A tryptophan on a short strand, surrounded by loops rich in acidic side chains, is the landmark of this site on a DUF2691 family protein from Eubacteriales. The sequence may cover just one domain of that protein.

Target: MVYGAINEKGERWYTQMGRVFDAIQDKQTEYNWLITDIECVPRKIEELCYGKDFCWVTGEELTKIVRENDSQWAWAVLSGFDKSITLSEIMQYPKPYADGYKGFWKNPLSMQHPLALIEIVPWDNSLTLFFSKREALANDFLKFFPFSKELSDYNSRT

The starting binder has 67 residues, with two helices joined by a loop: SEEEERRLEAEIRALIAEFNEVLEQGDRDPFAPGARRRRAERRARYRRILRRLHAVRRRLRRARAAR

Predicted starting complex, target first:
Amino acid sequence: MVYGAINEKGERWYTQMGRVFDAIQDKQTEYNWLITDIECVPRKIEELCYGKDFCWVTGEELTKIVRENDSQWAWAVLSGFDKSITLSEIMQYPKPYADGYKGFWKNPLSMQHPLALIEIVPWDNSLTLFFSKREALANDFLKFFPFSKELSDYNSRT
Amino acid sequence: SEEEERRLEAEIRALIAEFNEVLEQGDRDPFAPGARRRRAERRARYRRILRRLHAVRRRLRRARAAR
């Protein structure tokens, strides 16, 4: 079962990944990360991704990069995988994208990447979407961002 | 040279400021009238700024490595 949250109200900025990492108490370090559809300014992300459509990075290194430069991300899909999953296995599926992906807005909630355990989506610097197979992480996100909403509830409105 | 590094660093700051200005124009409702067109326009601007940012960062690295 996939649990989700949307953060689109009550904050000054919605797409600082460091704030999301605070919300889940650095549990992003438990995963390896594919980052796709990227538009952000951190130099180390640019260096990892330039010349290709993705970054592949450990949760520990991603955390270091974000905390050294906690800027707002315009766009990305950050897909978290169990550390035993190889990049080769991940690349057997289409790379996730944010702009134009209609599946975020549908119930029941699902991961865009079939093997992902967690997905974080800075969306046009206007909101952040959070998806997790672990209910506790979604609940931690909702608690940390008091105006955030369960995404299934958000998607049920008109 | 140190002069070139300072110019490149200033250009990097200016490009990041420009990126941040575009960020501030974001729509809060992804489904508002005109939001999809405005997103496409912002995304094109982000891509242009980021291409330039990459080029300037590469030049700064080369300048620093030559010292």

Nothing here is measured in a lab: every structure is computed, and every effect is judged from the modelled interface. Each candidate is built on the baseline, the best design up to that point, and compared with it. All mutations are in the binder.

## Candidate 1: Arg28 to Tyr

Changing Arg28 to Tyr, in the loop, is predicted to be deleterious. The arginine lies against target Tyr14 and hydrogen bonds to it. The tyrosine still touches Tyr14 and reaches target Ser126, but loses the hydrogen bond. A bulky ring may suit this spot less well than a flexible, charged chain. The baseline stays.

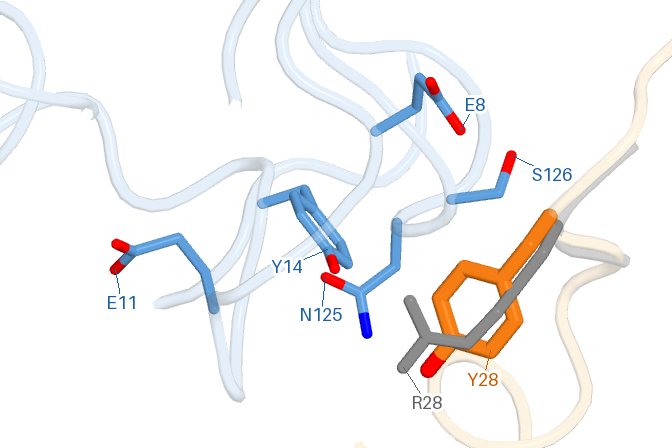
Arg28 to Tyr near target Tyr14 and Ser126, with the old side chain gray, the new one orange and target residues blue. Throughout, dashed lines are the polar contacts of just the one model drawn; the description keeps to bonds found in a majority of the models.

## Candidate 2: Gly26 to Ala, Arg28 to Lys

Together, Gly26 to Ala and Arg28 to Lys are predicted to improve binding. Gly26 only grazes target Asp124 and Ser126, whereas alanine rests against target Asn125, and its methyl group may also stiffen the loop. Lys28 gives up the Tyr14 contacts and finds no regular partner. This comparison alone cannot apportion the gain, and both mutations enter the baseline.

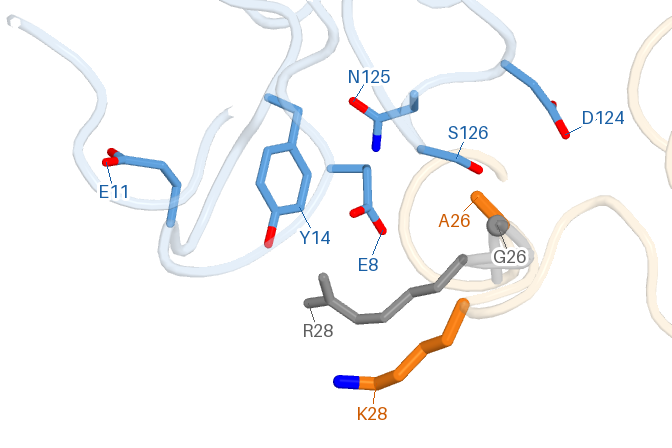
Gly26 to Ala and Arg28 to Lys, with target Tyr14, Asp124, Asn125 and Ser126.

## Candidate 3: Asp27 to Leu, Tyr46 to Leu

With Asp27 to Leu in the loop and Tyr46 to Leu in the second helix, the design ranks far lower. Leu27 trades a backbone hydrogen bond to target Ser126, and a like-charge approach to target Asp124, for contact with target Trp13 and Tyr14. Tyr46 lies against target Glu39, Ala74 and Trp75, while the shorter leucine hardly reaches the first two. Losing the ring is a plausible cost, though either mutation could contribute. Neither is kept.

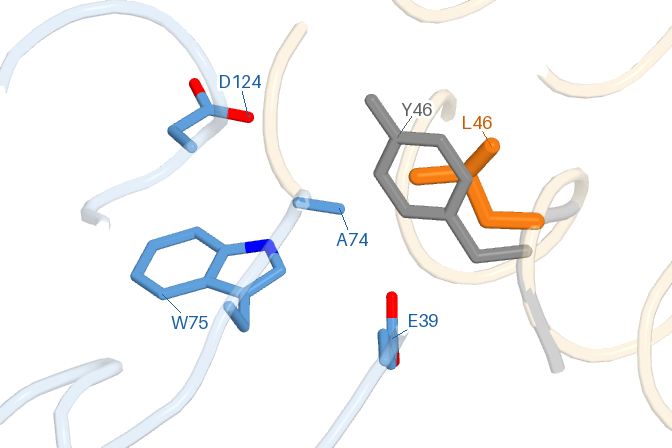
Tyr46 to Leu, with target Glu39, Ala74, Trp75 and Asp124.

## Candidate 4: Lys28 to Arg

Returning Lys28 to Arg is predicted to be neutral, so lysine stays. Arginine recovers its hydrogen bond and packing with target Tyr14, yet these bring no net benefit. Since this candidate differs from the start only by Ala26, the alanine probably accounts for the earlier gain.

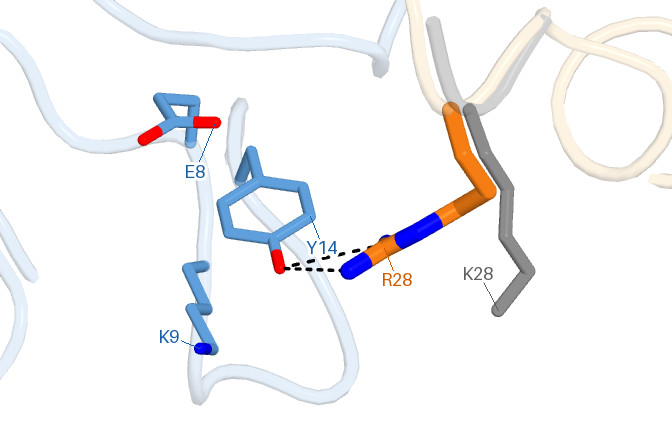
Lys28 to Arg, with target Glu8, Lys9 and Tyr14.

## Candidate 5: Leu23 to Ala

Leu23 to Ala, in the first helix, is computed to be favorable. Leucine touches target Gln72, Ala74 and Asn125 and makes a backbone hydrogen bond to Asn125, while alanine keeps only the Asn125 packing.

Its neighbors make up for this. Binder Asn20 now meets target Trp13 and hydrogen bonds to Gln72, and binder Tyr46 reaches Asn125. Binder Asp27 no longer sits close to target Asp124, although Ala26 loses its own Asn125 contact. The smaller side chain seems to let the helix settle more comfortably. Ala23 joins the baseline.

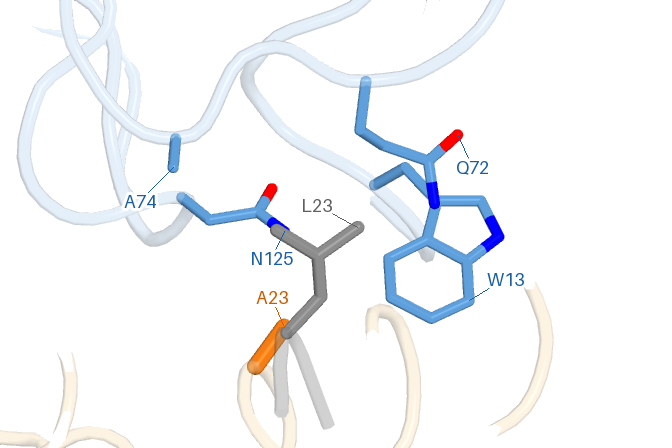
Leu23 to Ala, with target Trp13, Gln72, Ala74 and Asn125.

## Candidate 6: Asp27 to Leu, Arg47 to Lys

Pairing Asp27 to Leu with Arg47 to Lys is predicted to diminish binding. Position 27 has no consistent target contact with either side chain. In the second helix, lysine still touches target Glu39 but lacks the arginine's salt bridge to it, and binder Tyr46 loses target Asn125. The missing bridge may matter, but its effect is not isolated. The pair is dropped.

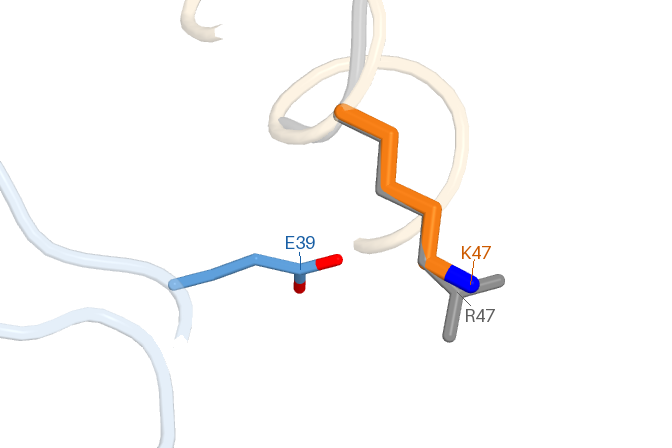
Arg47 to Lys beside target Glu39.

## Candidate 7: Tyr46 to Glu, Arg51 to Ala

Tyr46 to Glu plus Arg51 to Ala is computed to be strongly unfavorable and is discarded. In the baseline, Tyr46 rests on target Ala74 and Asn125, while Arg51 only brushes target Tyr50. The variant cannot be placed reliably, so its contacts are unknown. Replacing a ring with a negative charge near an acidic surface is the likelier culprit, though both mutations make the binder more negative.

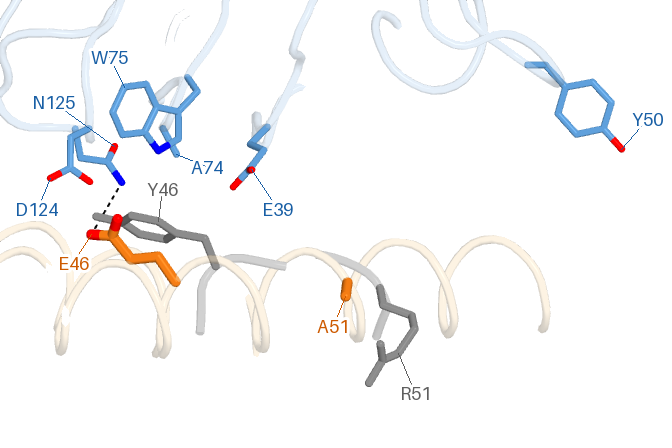
Tyr46 to Glu and Arg51 to Ala, with target Glu39, Tyr50, Ala74 and Asn125.

## Candidate 8: Asp27 to Leu

On its own, Asp27 to Leu ranks lower, and aspartate stays. The aspartate has no lasting target contact and the leucine merely skims target Ser126, so contacts don't explain the result. Aspartate often supports turns, and may help shape this loop. This mutation could also account for the decline in candidate 6, leaving Lys47 unresolved.

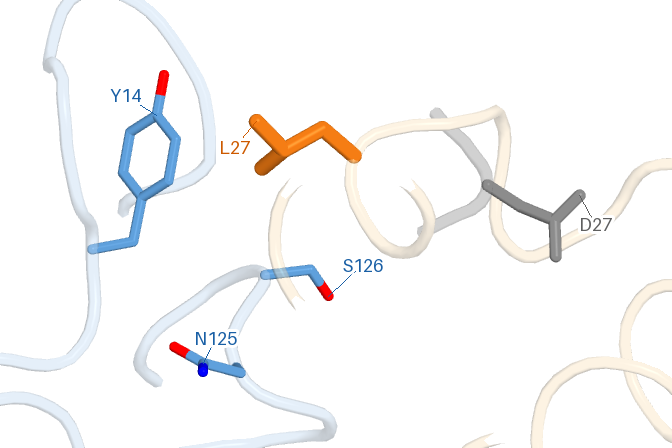
Asp27 to Leu near target Tyr14, Asn125 and Ser126, with the old binder overlaid on the new pose.

## Candidate 9: Phe19 to His, Arg43 to Asp

Combining Phe19 to His with Arg43 to Asp is predicted to impair binding severely. Phe19, in the first helix, covers target Val41, Gln72 and Ala74. Binder Arg43, in the second, forms salt bridges with target Asp37, Glu39 and Asp99 and lies against Trp75. No dependable pose emerges for the variant. Aspartate would likely be repelled by those three carboxylates, and histidine is a more polar cover for a largely hydrophobic patch. Either could be damaging, and the baseline keeps neither.

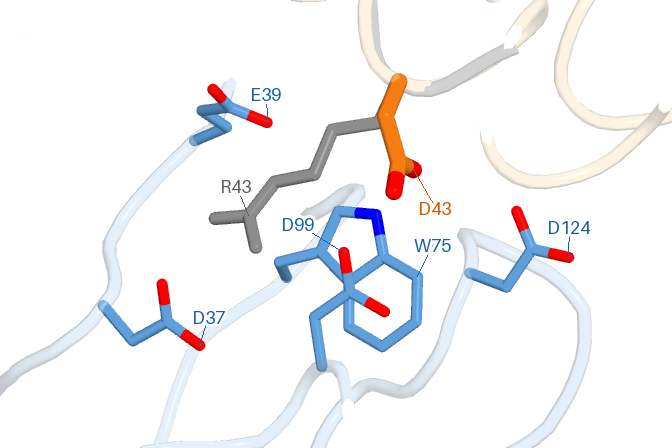
Arg43 to Asp among target Asp37, Glu39, Trp75 and Asp99, with the variant superimposed on the baseline pose.

## Candidate 10: Lys28 to Arg

With Ala23 now present, Lys28 to Arg ranks about level with the baseline. Lysine has no regular partner, and arginine only grazes target Glu8, without the Tyr14 hydrogen bond seen earlier. The two basic residues look interchangeable here, and lysine remains.

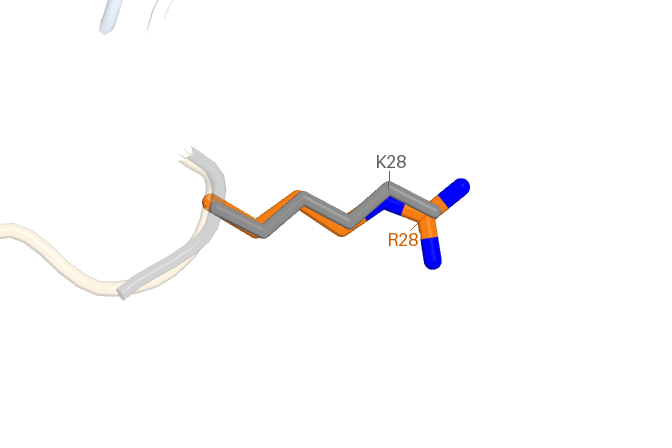
Lys28 to Arg, with no target residue near enough to draw.

## Candidate 11: Ala23 to Leu, Arg42 to Lys

Ala23 to Leu alongside Arg42 to Lys is predicted to be strongly deleterious. Leucine regains its old contacts, but binder Asn20 loses target Trp13 and Gln72, and binder Ile16 loses target Val41. In the second helix, Lys42 preserves the salt bridge to target Asp124. Candidate 5 suggests that leucine's bulk explains at least part of the drop, while lysine's share is unknown. The baseline is unchanged.

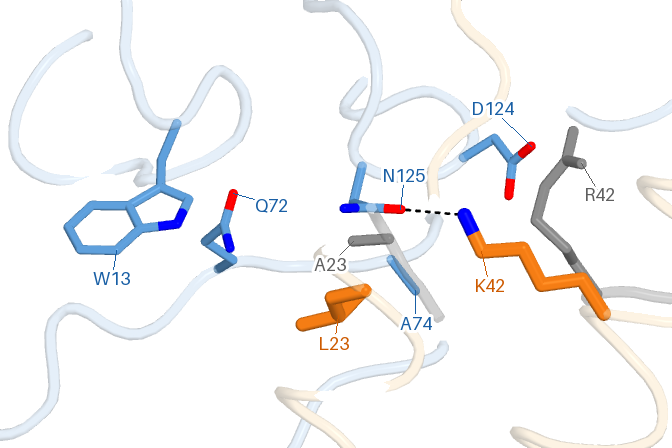
Ala23 to Leu and Arg42 to Lys, with target Trp13, Gln72, Ala74, Asp124 and Asn125.

## Candidate 12: Glu11 to Arg, Asp27 to Leu

The combination of Glu11 to Arg, in the first helix, and Asp27 to Leu is computed to be unfavorable. Neither position holds a target contact before or after, so the interface offers no explanation. Leu27 alone already ranks lower, and Arg11 shows no sign of rescuing it. Both are left behind.

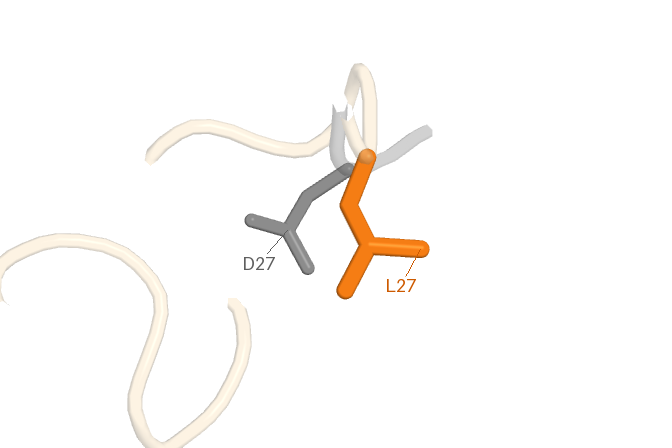
Asp27 to Leu, with the target too distant for any of its residues to appear.

## Candidate 13: Ala32 to Thr, His54 to Phe

A design carrying Ala32 to Thr and His54 to Phe ranks much lower. Loop position 32 has no stable target contact in either form. His54, in the second helix, hydrogen bonds to target Glu46 and touches target Tyr50. Phenylalanine cannot make that bond and ends up against target Glu39 as the pose shifts. Binder Arg57 also loses its salt bridge to Glu46. The histidine may help hold the helix in register, though Thr32 could contribute to the shift. Neither is retained.

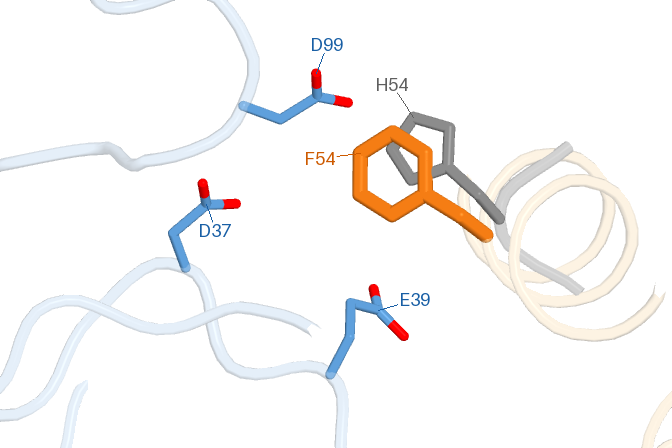
His54 to Phe near target Asp37, Glu39 and Asp99, with the old binder overlaid on the new pose.

## Candidate 14: Arg39 to Asn, Arg43 to Lys

Two second-helix mutations, Arg39 to Asn and Arg43 to Lys, are predicted to diminish binding sharply. Arg39 stretches along target Trp75, Trp123 and Asp124, while asparagine scarcely reaches the last two. Lys43 still pairs with target Asp37 and Asp99 but loses the salt bridge to Glu39. New hydrogen bonds from binder Tyr46 to Asp124 do not compensate. Arginine's long reach and broad, flat charged group may matter at either position or both, and both arginines stay.

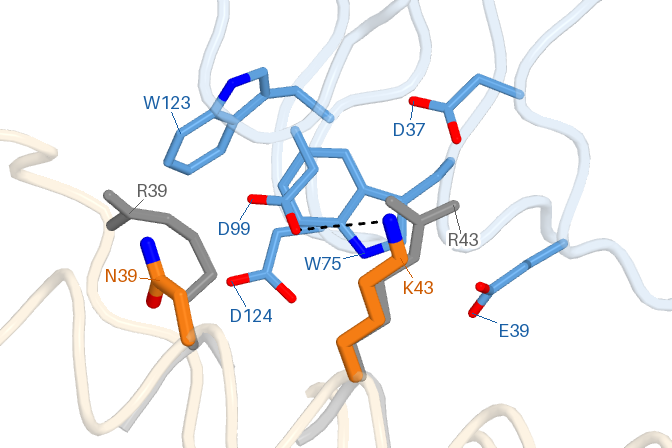
Arg39 to Asn and Arg43 to Lys, with target Asp37, Glu39, Trp75, Asp99, Trp123 and Asp124.

## Candidate 15: Phe19 to Leu, Arg42 to Met

Phe19 to Leu with Arg42 to Met is computed to be highly unfavorable, and the variant's placement is too uncertain to read contacts from. Leucine offers less surface than the ring to target Val41, Gln72 and Ala74, and uncharged methionine cannot form a salt bridge with target Asp124. Either loss could explain the result. The baseline stands.

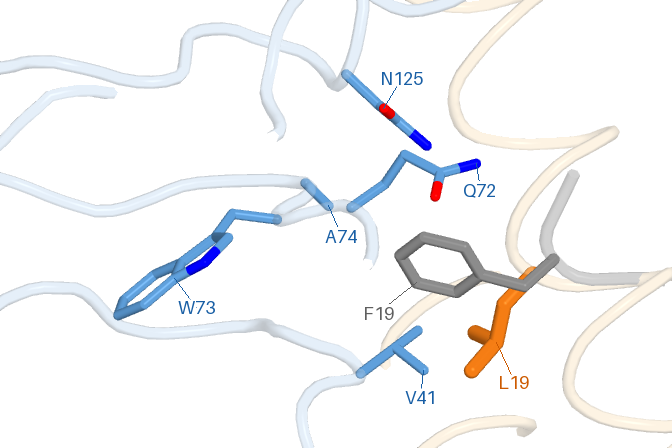
Phe19 to Leu near target Val41, Gln72 and Ala74, with the variant superimposed on the baseline pose.

## Candidate 16: Glu24 to Phe

Glu24 to Phe, in the first helix, is predicted to leave binding about the same. Both side chains lie against target Trp13, and with phenylalanine binder Asn20 loses its hydrogen bond to target Gln72. Any benefit from the ring may be offset by that loss. Glutamate stays.

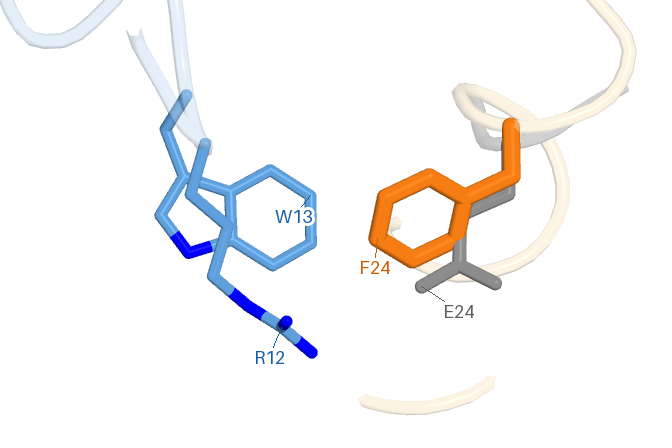
Glu24 to Phe beside target Arg12 and Trp13.

## The final design

The best design is candidate 5, carrying Leu23 to Ala, Gly26 to Ala and Arg28 to Lys. It ranks far higher than the start, and its interface is predicted with confidence.

Final sequence: SEEEERRLEAEIRALIAEFNEVAEQADKDPFAPGARRRRAERRARYRRILRRLHAVRRRLRRARAAR

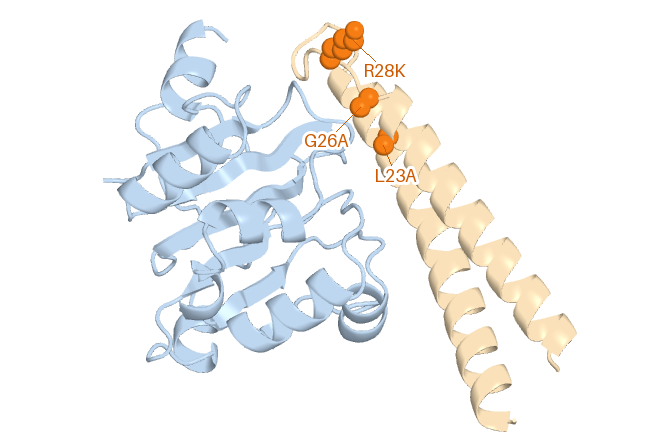
The final complex, with the target pale blue, the binder pale orange and side chains that differ from the start as orange spheres.

## What the target wants

The predictions favor a positively charged second helix facing the target's acidic residues. Binder Arg43 engages Asp37, Glu39 and Asp99, Arg42 pairs with Asp124, Arg47 with Glu39, and Arg39 lies along Trp75 and Trp123. Farther along, binder His54 and Arg57 hold target Glu46, and binder Arg61 pairs with target Glu47.

Aromatic rings at binder positions 19 and 46 appear to suit the patch around target Ala74. The evidence for these rings, the arginines and His54 comes from paired mutations or modelled contacts, so their individual importance is uncertain.

The clearest preference is for a small side chain at binder position 23, with alanine probably helping at 26 too. Position 28 accepts Lys or Arg, and position 24 accepts Glu or Phe. The predictions argue against leucine at 23 or 27 and tyrosine at 28, and, less directly, against acidic or shorter side chains at 43 and 46.